Target, the flagellar export chaperone FliS: MNPYLKQYRQTQIDTAPKEQILLMLYDGAVRFLNQAKAGFAEKNIEKIHNNIVKVQNIITEFESTLDMKTGGEFAQNLFALYEYINNQLLLANIKKREECLDEALKHMTELRDTWRQAVKQFKAAGHSLDENDMDHYNSRVSTSEPDDEDNEDDDKMGEYI

Starting design, a 90-residue minibinder: MREEYYDELLRDAKRKLISLSSFEAPAVLPKQFPSLEEFLAEFVAELADDDDEDEEAFLAAFDEDDDDEDDREFRRELLELFRRARAARQ

The predicted pose of the binder on its target:
Amino acid sequence: MNPYLKQYRQTQIDTAPKEQILLMLYDGAVRFLNQAKAGFAEKNIEKIHNNIVKVQNIITEFESTLDMKTGGEFAQNLFALYEYINNQLLLANIKKREECLDEALKHMTELRDTWRQAVKQFKAAGHSLDENDMDHYNSRVSTSEPDDEDNEDDDKMGEYI
Amino acid sequence: MREEYYDELLRDAKRKLISLSSFEAPAVLPKQFPSLEEFLAEFVAELADDDDEDEEAFLAAFDEDDDDEDDREFRRELLELFRRARAARQ
């Protein structure tokens, strides 16, 4: 494996807009929901189950990344929505109730479309949702070393005479 | 009644997302996906382990109509991860 290529890719991932990763996961979830809906039309239990589980995995990742301590009521409301969607998917899978799948699809689609609009607004204004990323701060800290007293002592030995 | 409550929560969340400011963004966006690369690599590896999944099926899980060069470049990196994961199955 070429170590330069591996290092280059890590740098690219670190600078990739996290909002694009979020949108891709939302797009994937909506596609899986539509495949589960096709499974209902085909009466294909395996297709329904497999696609619902894929959506639940994505939702679980979304829940695990919410900052409930700093997000206040907004983060709590998003978490409640994700739990509701998961429960609707469980009912759709266990009780074969397509209306529960439709409810989950509605919520996920509306959230995805709203996130797309929000991301476009930030890009149009010249902002990135990653501007609060600690990776940028860490890069600055690594180039701005702590006060190095040894270097000052070396330089100052000859000047005060 | 239950549906009405969650419809209200959805409307509230949509309203806050549309008006999302630089002060509110850290509250609802993950500050860090703890293993984002690992999560994507595991997700991609799961898809690559399925012999019925080819490159077209993998890419169909993502939006293709995007003019953003950063998004196209990121999709190429995802495809390369898929190919690497499939090769590593040997």
């Amino acid at each position: 494996m070429n170590p330069y290529l591996k290092q280059y890719r890590q740098t690219q991932i670190d600078t990739a807009p996290k909002e694009q990763i979020l949108l891709m996961l939302y797009d994937g979830a909506v596609r899986f929901l539509n495949q589960a809906k096709a499974g209902f039309a085909e009466k294909n239990i395996e297709k329904i189950h497999n696609n619902i589980v894929k959506v639940q995995n994505i939702i679980t990742e979304f829940e695990s990344t919410l900052d409930m301590k700093t997000g206040g009521e907004f983060a709590q409301n998003l978490f409640a929505l994700y739990e509701y969607i998961n429960n609707q998917l469980l009912l759709a899978n266990i009780k074969k109730r397509e209306e529960c799948l439709d409810e989950a699809l509605k919520h996920m689609t509306e959230l995805r479309d709203t996130w797309r609009q929000a991301v476009k607004q930030f890009k149009a204004a010249g902002h990135s949702l990653d501007e609060n990323d600690m990776d940028h701060y860490n890069s600055r800290v690594s180039t701005s070393e702590p006060d190095d007293e040894d270097n000052e002592d070396d330089d100052k030995m000859g000047e005060y005479i | 009644m239950r549906e009405e409550y969650y419809d209200e929560l959805l409307r509230d969340a949509k309203r806050k997302l549309i008006s999302l400011s630089s002060f509110e963004a850290p509250a609802v966006l993950p500050k860090q996906f703890p293993s984002l690369e690992e999560f994507l690599a595991e997700f991609v590896a799961e898809l690559a382990d399925d012999d019925d999944e080819d490159e077209e099926a993998f890419l169909a899980a993502f939006d293709e109509d995007d003019d953003d060069e950063d998004d196209r470049e990121f999709r190429r990196e995802l495809l390369e991860l898929f190919r690497r994961a499939r090769a590593a199955r040997q």

The site was mostly helical. Binder helix 1 lay along target Phe74, Leu81, Tyr84, Glu110 and Thr114, and helix 2 met target Thr65 and Trp115. Binder helices 3 and 5 covered target Ile21, Met24, Leu25 and Phe32. All structures and mutation effects were computed predictions, not measurements. Each candidate was made from the best design so far, the parent, and compared with it.

The first candidate carried P26F in helix 2, where Pro26 had no consistent target contact. The mutation rendered the binder neither more nor less potent in predicted binding, and was set aside. Phe26 lay against target Glu19, Val119 and Phe122, but binder Leu20 left Phe122, so contacts may simply have been traded.

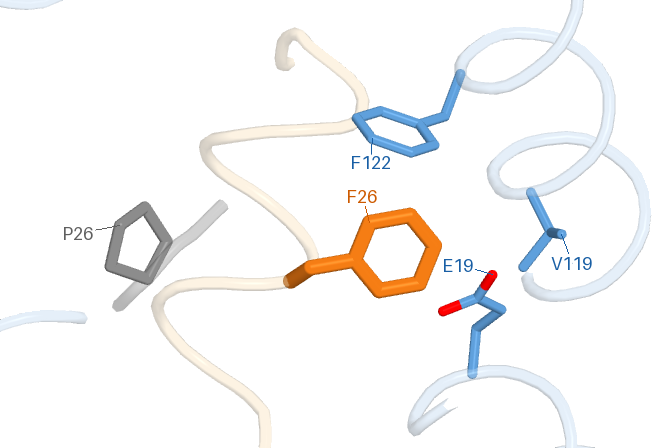
P26F near target Glu19, Val119 and Phe122, with the old side chain gray, the new one orange and target residues blue. Only one of the repeated predictions is pictured each time, with dashes for its possible hydrogen bonds; the discussion ignores those that don't recur across predictions.

K14W replaced a helix 1 lysine that touched target Thr114 and formed a salt bridge with Glu110. The prediction placed it below the parent. Trp14 could not be positioned reliably, so loss of the charge pair was only a possible explanation.

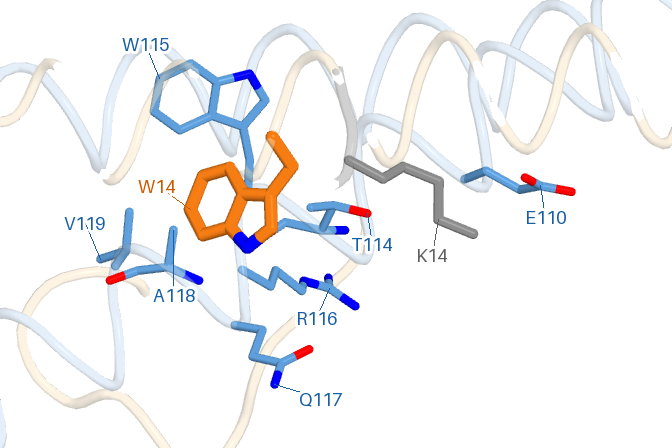
K14W laid onto the parent's pose, near target Glu110, Thr114 and Trp115.

E4K, F23E and Q32M changed three residues that lacked stable target partners. For this binder, the set greatly helped predicted binding, and the candidate became the parent. In a shifted pose, Met32 in helix 2 nestled among target Leu66, Gly71, Phe74 and Ala75, and its backbone hydrogen-bonded to that of Asp67. Binder Lys4 and Glu23 found no lasting partners. A flexible, nonpolar methionine plausibly suited this hydrophobic patch better than glutamine, although its contribution was not isolated.

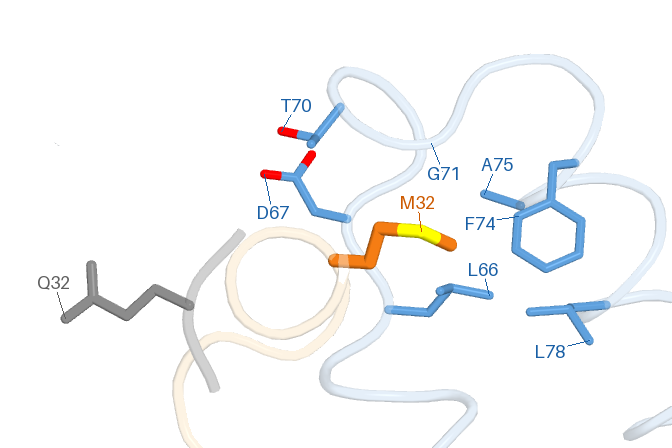
Q32M among target Leu66, Asp67, Gly71, Phe74 and Ala75.

Next came L40K, D50E and A85R. Leu40 in helix 3 rested on target Ile21, Met24 and Leu25, while binder Asp50 and Ala85 grazed target Lys54 and Leu5, respectively. After these mutations, the binder was expected to bind far more loosely. The pose moved and none of the new residues held a contact. Placing a charge against a hydrophobic patch seemed the likeliest cost, though the three effects could not be separated.

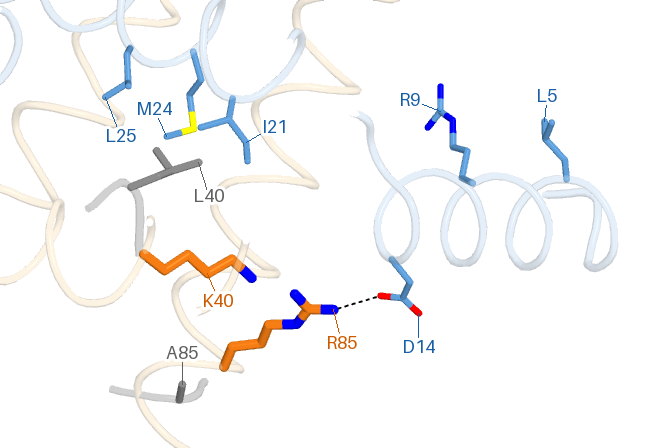
L40K and A85R with target Leu5, Ile21, Met24 and Leu25.

Another candidate combined Y6P, L17A and F33A. In helix 1, Tyr6 touched target Tyr84, and Leu17 touched target Phe74, Thr114, Trp115 and Ala118. The binder's loop residue Phe33 sat in a pocket of target Leu22, Phe62, Leu66, Tyr82 and Trp115. Introducing the three brought a decline in predicted binding. The pose shifted: Pro6 still met target Tyr84, Ala17 kept only target Trp115, and Ala33 had no steady partner. The alanines were probably too small to replace the lost packing.

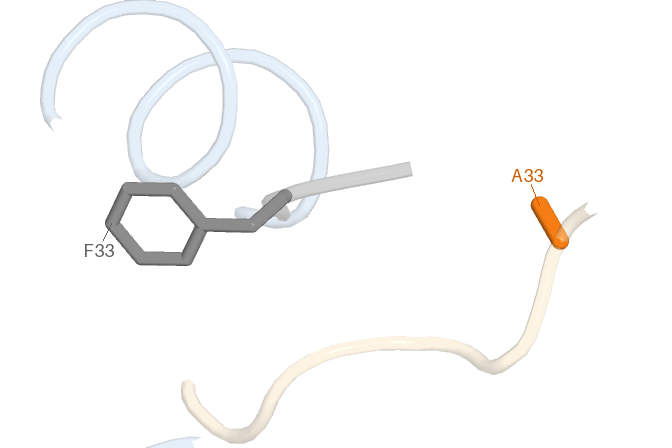
F33A, with the parent laid onto the new pose.

K14R and P30L altered the lysine paired with target Glu110 and a helix 2 proline that brushed target Lys18 and Glu19. Computed binding was essentially unaltered, and neither was kept. Arg14 preserved the salt bridge and hydrogen-bonded to target Thr114, while Leu30 leaned on target Lys18. Taken with K14W, this suggested that either positive side chain could serve at position 14.

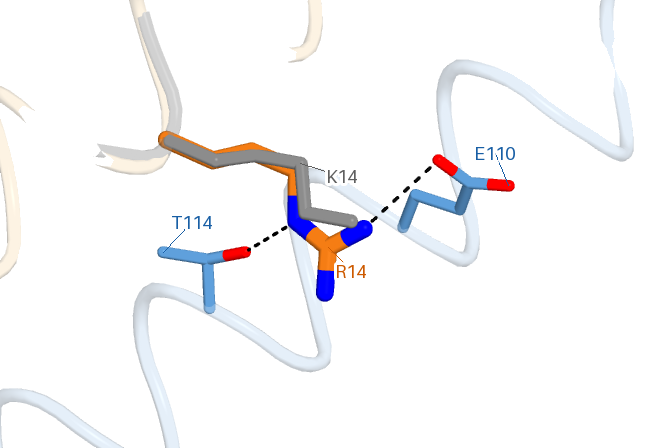
K14R beside target Glu110 and Thr114.

K31R and A61I followed. Lys31 in helix 2 skimmed target Asp67 and Thr70, and Ala61 in helix 4 touched target Asp27. The pair rendered the binder more potent in predicted binding and was carried forward. Arg31 stayed peripheral, whereas Ile61 packed against target Arg31 and Phe32. The larger, branched side chain may have covered that surface better, but neither mutation was tested alone.

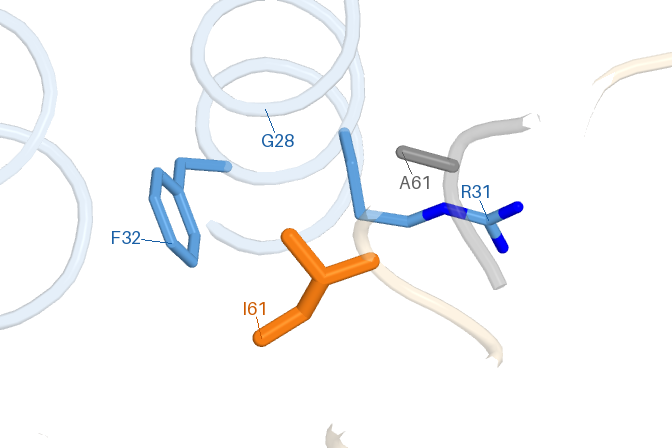
A61I beside target Gly28, Arg31 and Phe32.

Y6D replaced the helix 1 tyrosine resting on target Tyr84. The calculation placed it far below the parent. Asp6 made no persistent contact. A short, charged side chain was probably a poor partner for the aromatic ring, and it added negative charge where binder Glu3 and Asp7 already lay near target Glu103.

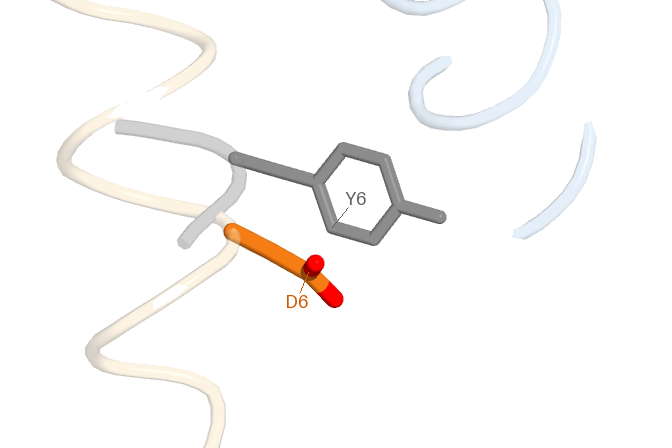
Y6D, with the parent overlaid on the new pose.

S21G, A25V and E37D were made together. Ser21 in helix 1 touched target Ala118 and hydrogen-bonded to Gln121, while binder Ala25 had no regular partner. Glu37 in helix 3 lay against target Ile13, Asp14 and Ile21 and paired with Lys18. For this binder, the combination hindered modelled binding. Gly21 made a backbone hydrogen bond to target Phe122, and Val25 met target Ala118 and Phe122. Asp37 kept the salt bridge but packed only against target Ile13. Its shorter reach, or glycine loosening the helix, may have outweighed the gains.

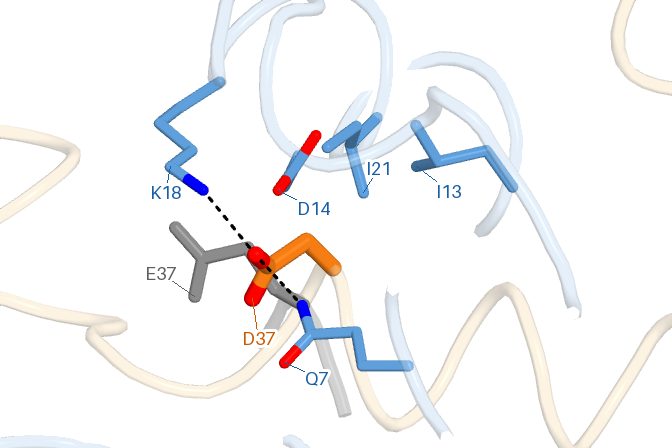
E37D with target Ile13, Asp14, Lys18 and Ile21.

P26A, L29K and I61L changed three packing residues: Pro26 on target Phe122, Leu29 on target Trp115, and Ile61 on target Arg31 and Phe32. Afterwards, the binder was predicted to bind much more loosely. In an altered pose, Ala26 lost contact, Lys29 only grazed target Glu19, and Leu61 retained just target Arg31. All three had left aromatic partners, so the cost may have been shared.

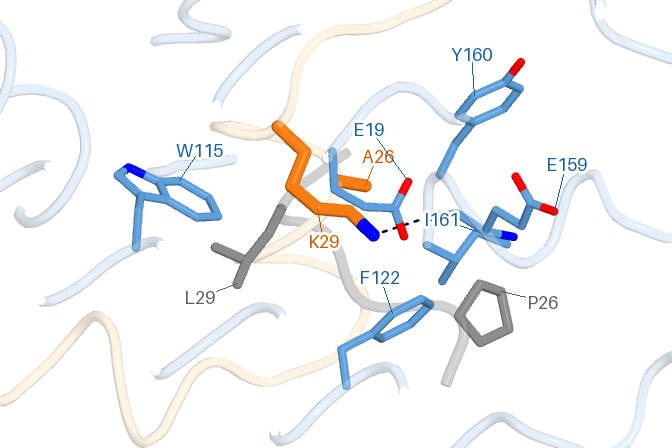
L29K and P26A with target Glu19, Trp115 and Phe122.

F74L lay in helix 5, where the binder's Phe74 touched target Ile13, Ala16, Gln20, Ile21 and Met24. Introducing it gave an improvement in predicted binding and a new parent. Leu74 kept all those partners except Ile13, and binder Asp70 gained packing against target Pro17 and Gln20. The smaller hydrophobic side chain perhaps let the helix settle more closely.

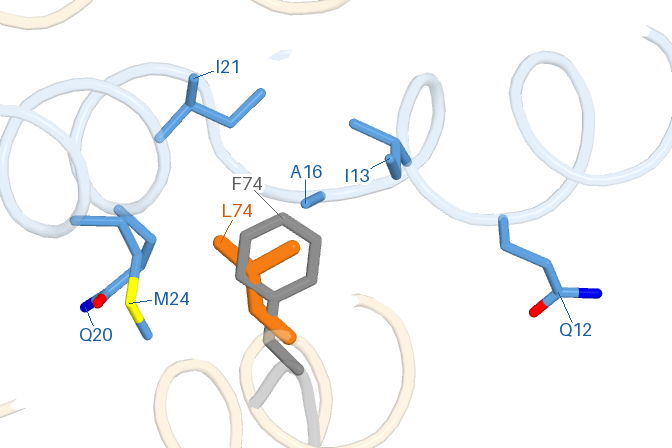
F74L among target Ile13, Ala16, Gln20, Ile21 and Met24.

Y6P was then paired with E64S. Tyr6 lay on target Tyr84, and the binder's loop residue Glu64 had no settled contact. The computed result was weaker binding. Pro6 kept its target partner and Ser64 brushed target Asp27 and Arg116. Binder Asp70 lost its contact with target Gln20 and its salt bridge to Lys123, which may have contributed.

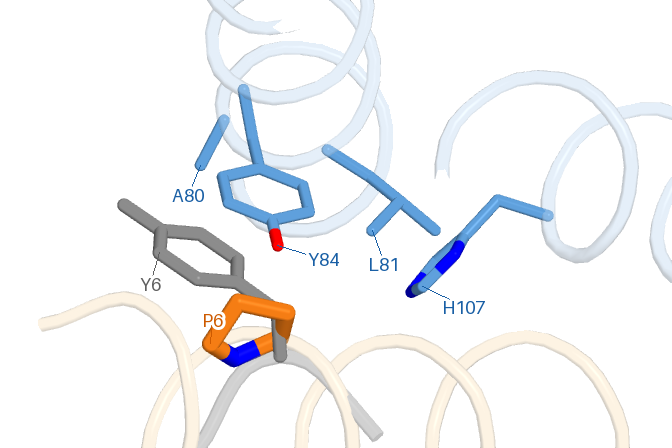
Y6P near target Ala80, Leu81, Tyr84 and His107.

P30L was tried alone, with binder Pro30 now resting on target Phe122. It rendered the binder less potent in predicted binding. Leu30 touched both target Phe122 and Glu19, so the contacts did not explain the decline. Its earlier tolerance had come in a different parent and alongside K14R.

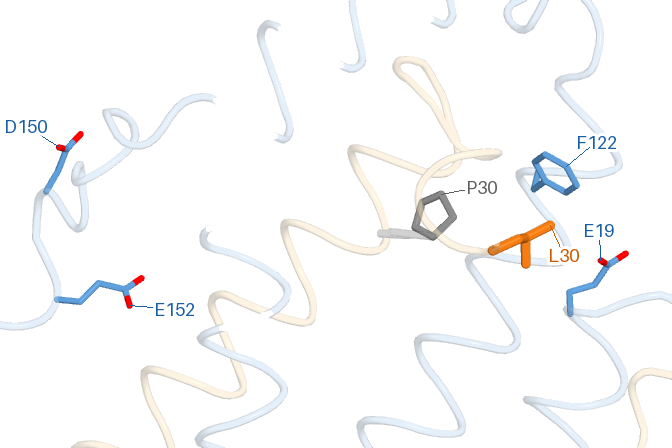
P30L near target Glu19 and Phe122.

D71V and L81Y changed helix 5, where Asp71 touched target Met24 and Leu81 touched target Tyr8. The prediction put the candidate about level with the parent, which was retained. Tyr81 spread across target Leu5, Tyr8, Arg9 and Ile13, but Val71 only skimmed target Gln20 and Met24, and binder Glu37 left target Ile13. Gains and losses possibly cancelled.

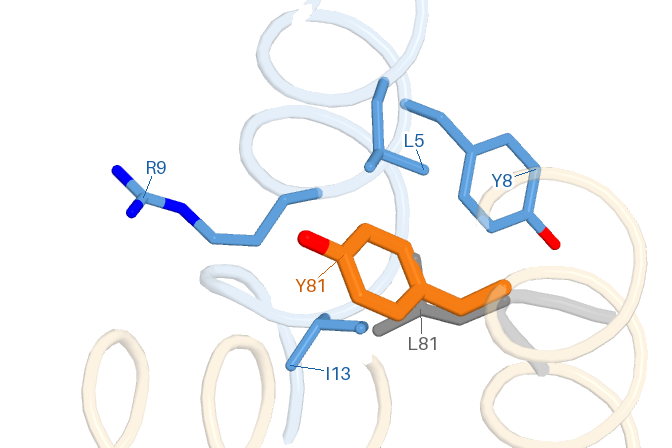
L81Y with target Leu5, Tyr8, Arg9 and Ile13.

L29F and F33N replaced the leucine on target Trp115 and Phe122 and the phenylalanine in the pocket around target Phe62. After both, the binder was expected to bind far more loosely. Phe29 added target Ala118 and Val119 to its contacts, while Asn33 merely brushed target Thr65. Extra packing at position 29 apparently could not make up for leaving the pocket.

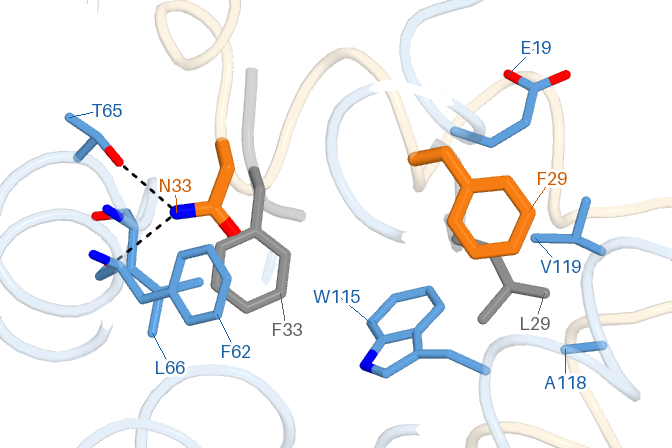
F33N and L29F with target Phe62, Thr65, Leu66, Trp115, Ala118 and Val119.

F33H changed that same pocket-filling phenylalanine alone. For this binder, it severely hindered predicted binding. His33 scarcely reached target Thr65, the pose shifted, and binder Met32 lost its backbone hydrogen bond to target Asp67. A ring alone seemed insufficient: histidine, like asparagine, was probably too polar for the pocket, and alanine too small.

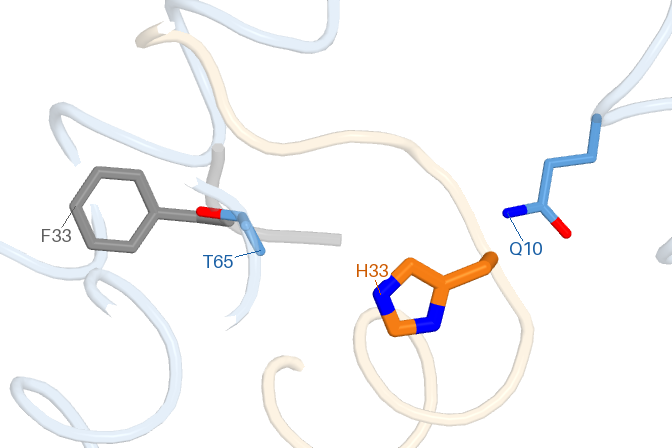
F33H with target Gln10 and Thr65.

Y6P was also made by itself, replacing the tyrosine on target Tyr84. Introducing it produced no appreciable shift in predicted binding, and the parent stood. Pro6 maintained that contact and binder Leu9 gained target Ala80, although some packing further along helix 1 was lost. Unlike aspartate, proline apparently supplied enough nonpolar surface. The earlier declines involving Y6P therefore more likely arose from the accompanying mutations or the combinations.

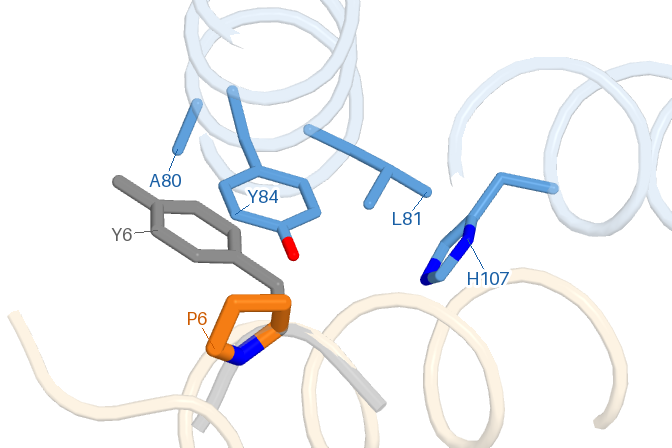
Y6P beside target Ala80, Leu81, Tyr84 and His107.

The best design carried E4K, F23E, K31R, Q32M, A61I and F74L. It was predicted to bind far better than the starting design, with a confidently modelled interface.

Final design: MREKYYDELLRDAKRKLISLSSEEAPAVLPRMFPSLEEFLAEFVAELADDDDEDEEAFLAIFDEDDDDEDDRELRRELLELFRRARAARQ

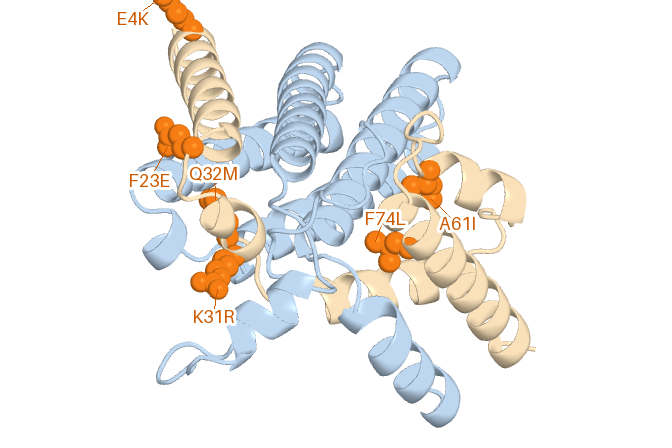
The final complex, with the target pale blue, the binder pale orange and side chains that differ from the start as orange spheres.

Overall, the predictions favored broad hydrophobic packing against FliS, edged with salt bridges. The clearest preferences were binder Phe33 in the pocket of target Leu22, Phe62, Leu66, Tyr82 and Trp115, a residue able to pack against target Tyr84 at position 6 (tyrosine or proline), and leucine over phenylalanine at binder position 74. Grouped mutations gave less direct support to Met32 beside target Phe74, Ile61 on target Arg31 and Phe32, Leu17 and Leu29 on target Trp115, and Leu40 on target Ile21 and Leu25. Among charged binder residues, the predictions favored lysine or arginine at 14 opposite target Glu110 and, more tentatively, glutamate at 37 opposite target Lys18. They disfavored small or polar residues at binder position 33, aspartate at 6, tryptophan at 14, leucine at 30 in the final design, and probably lysine at 29 or 40. Larger aromatics at binder positions 26 and 81 added contacts, but those candidates showed no predicted gain.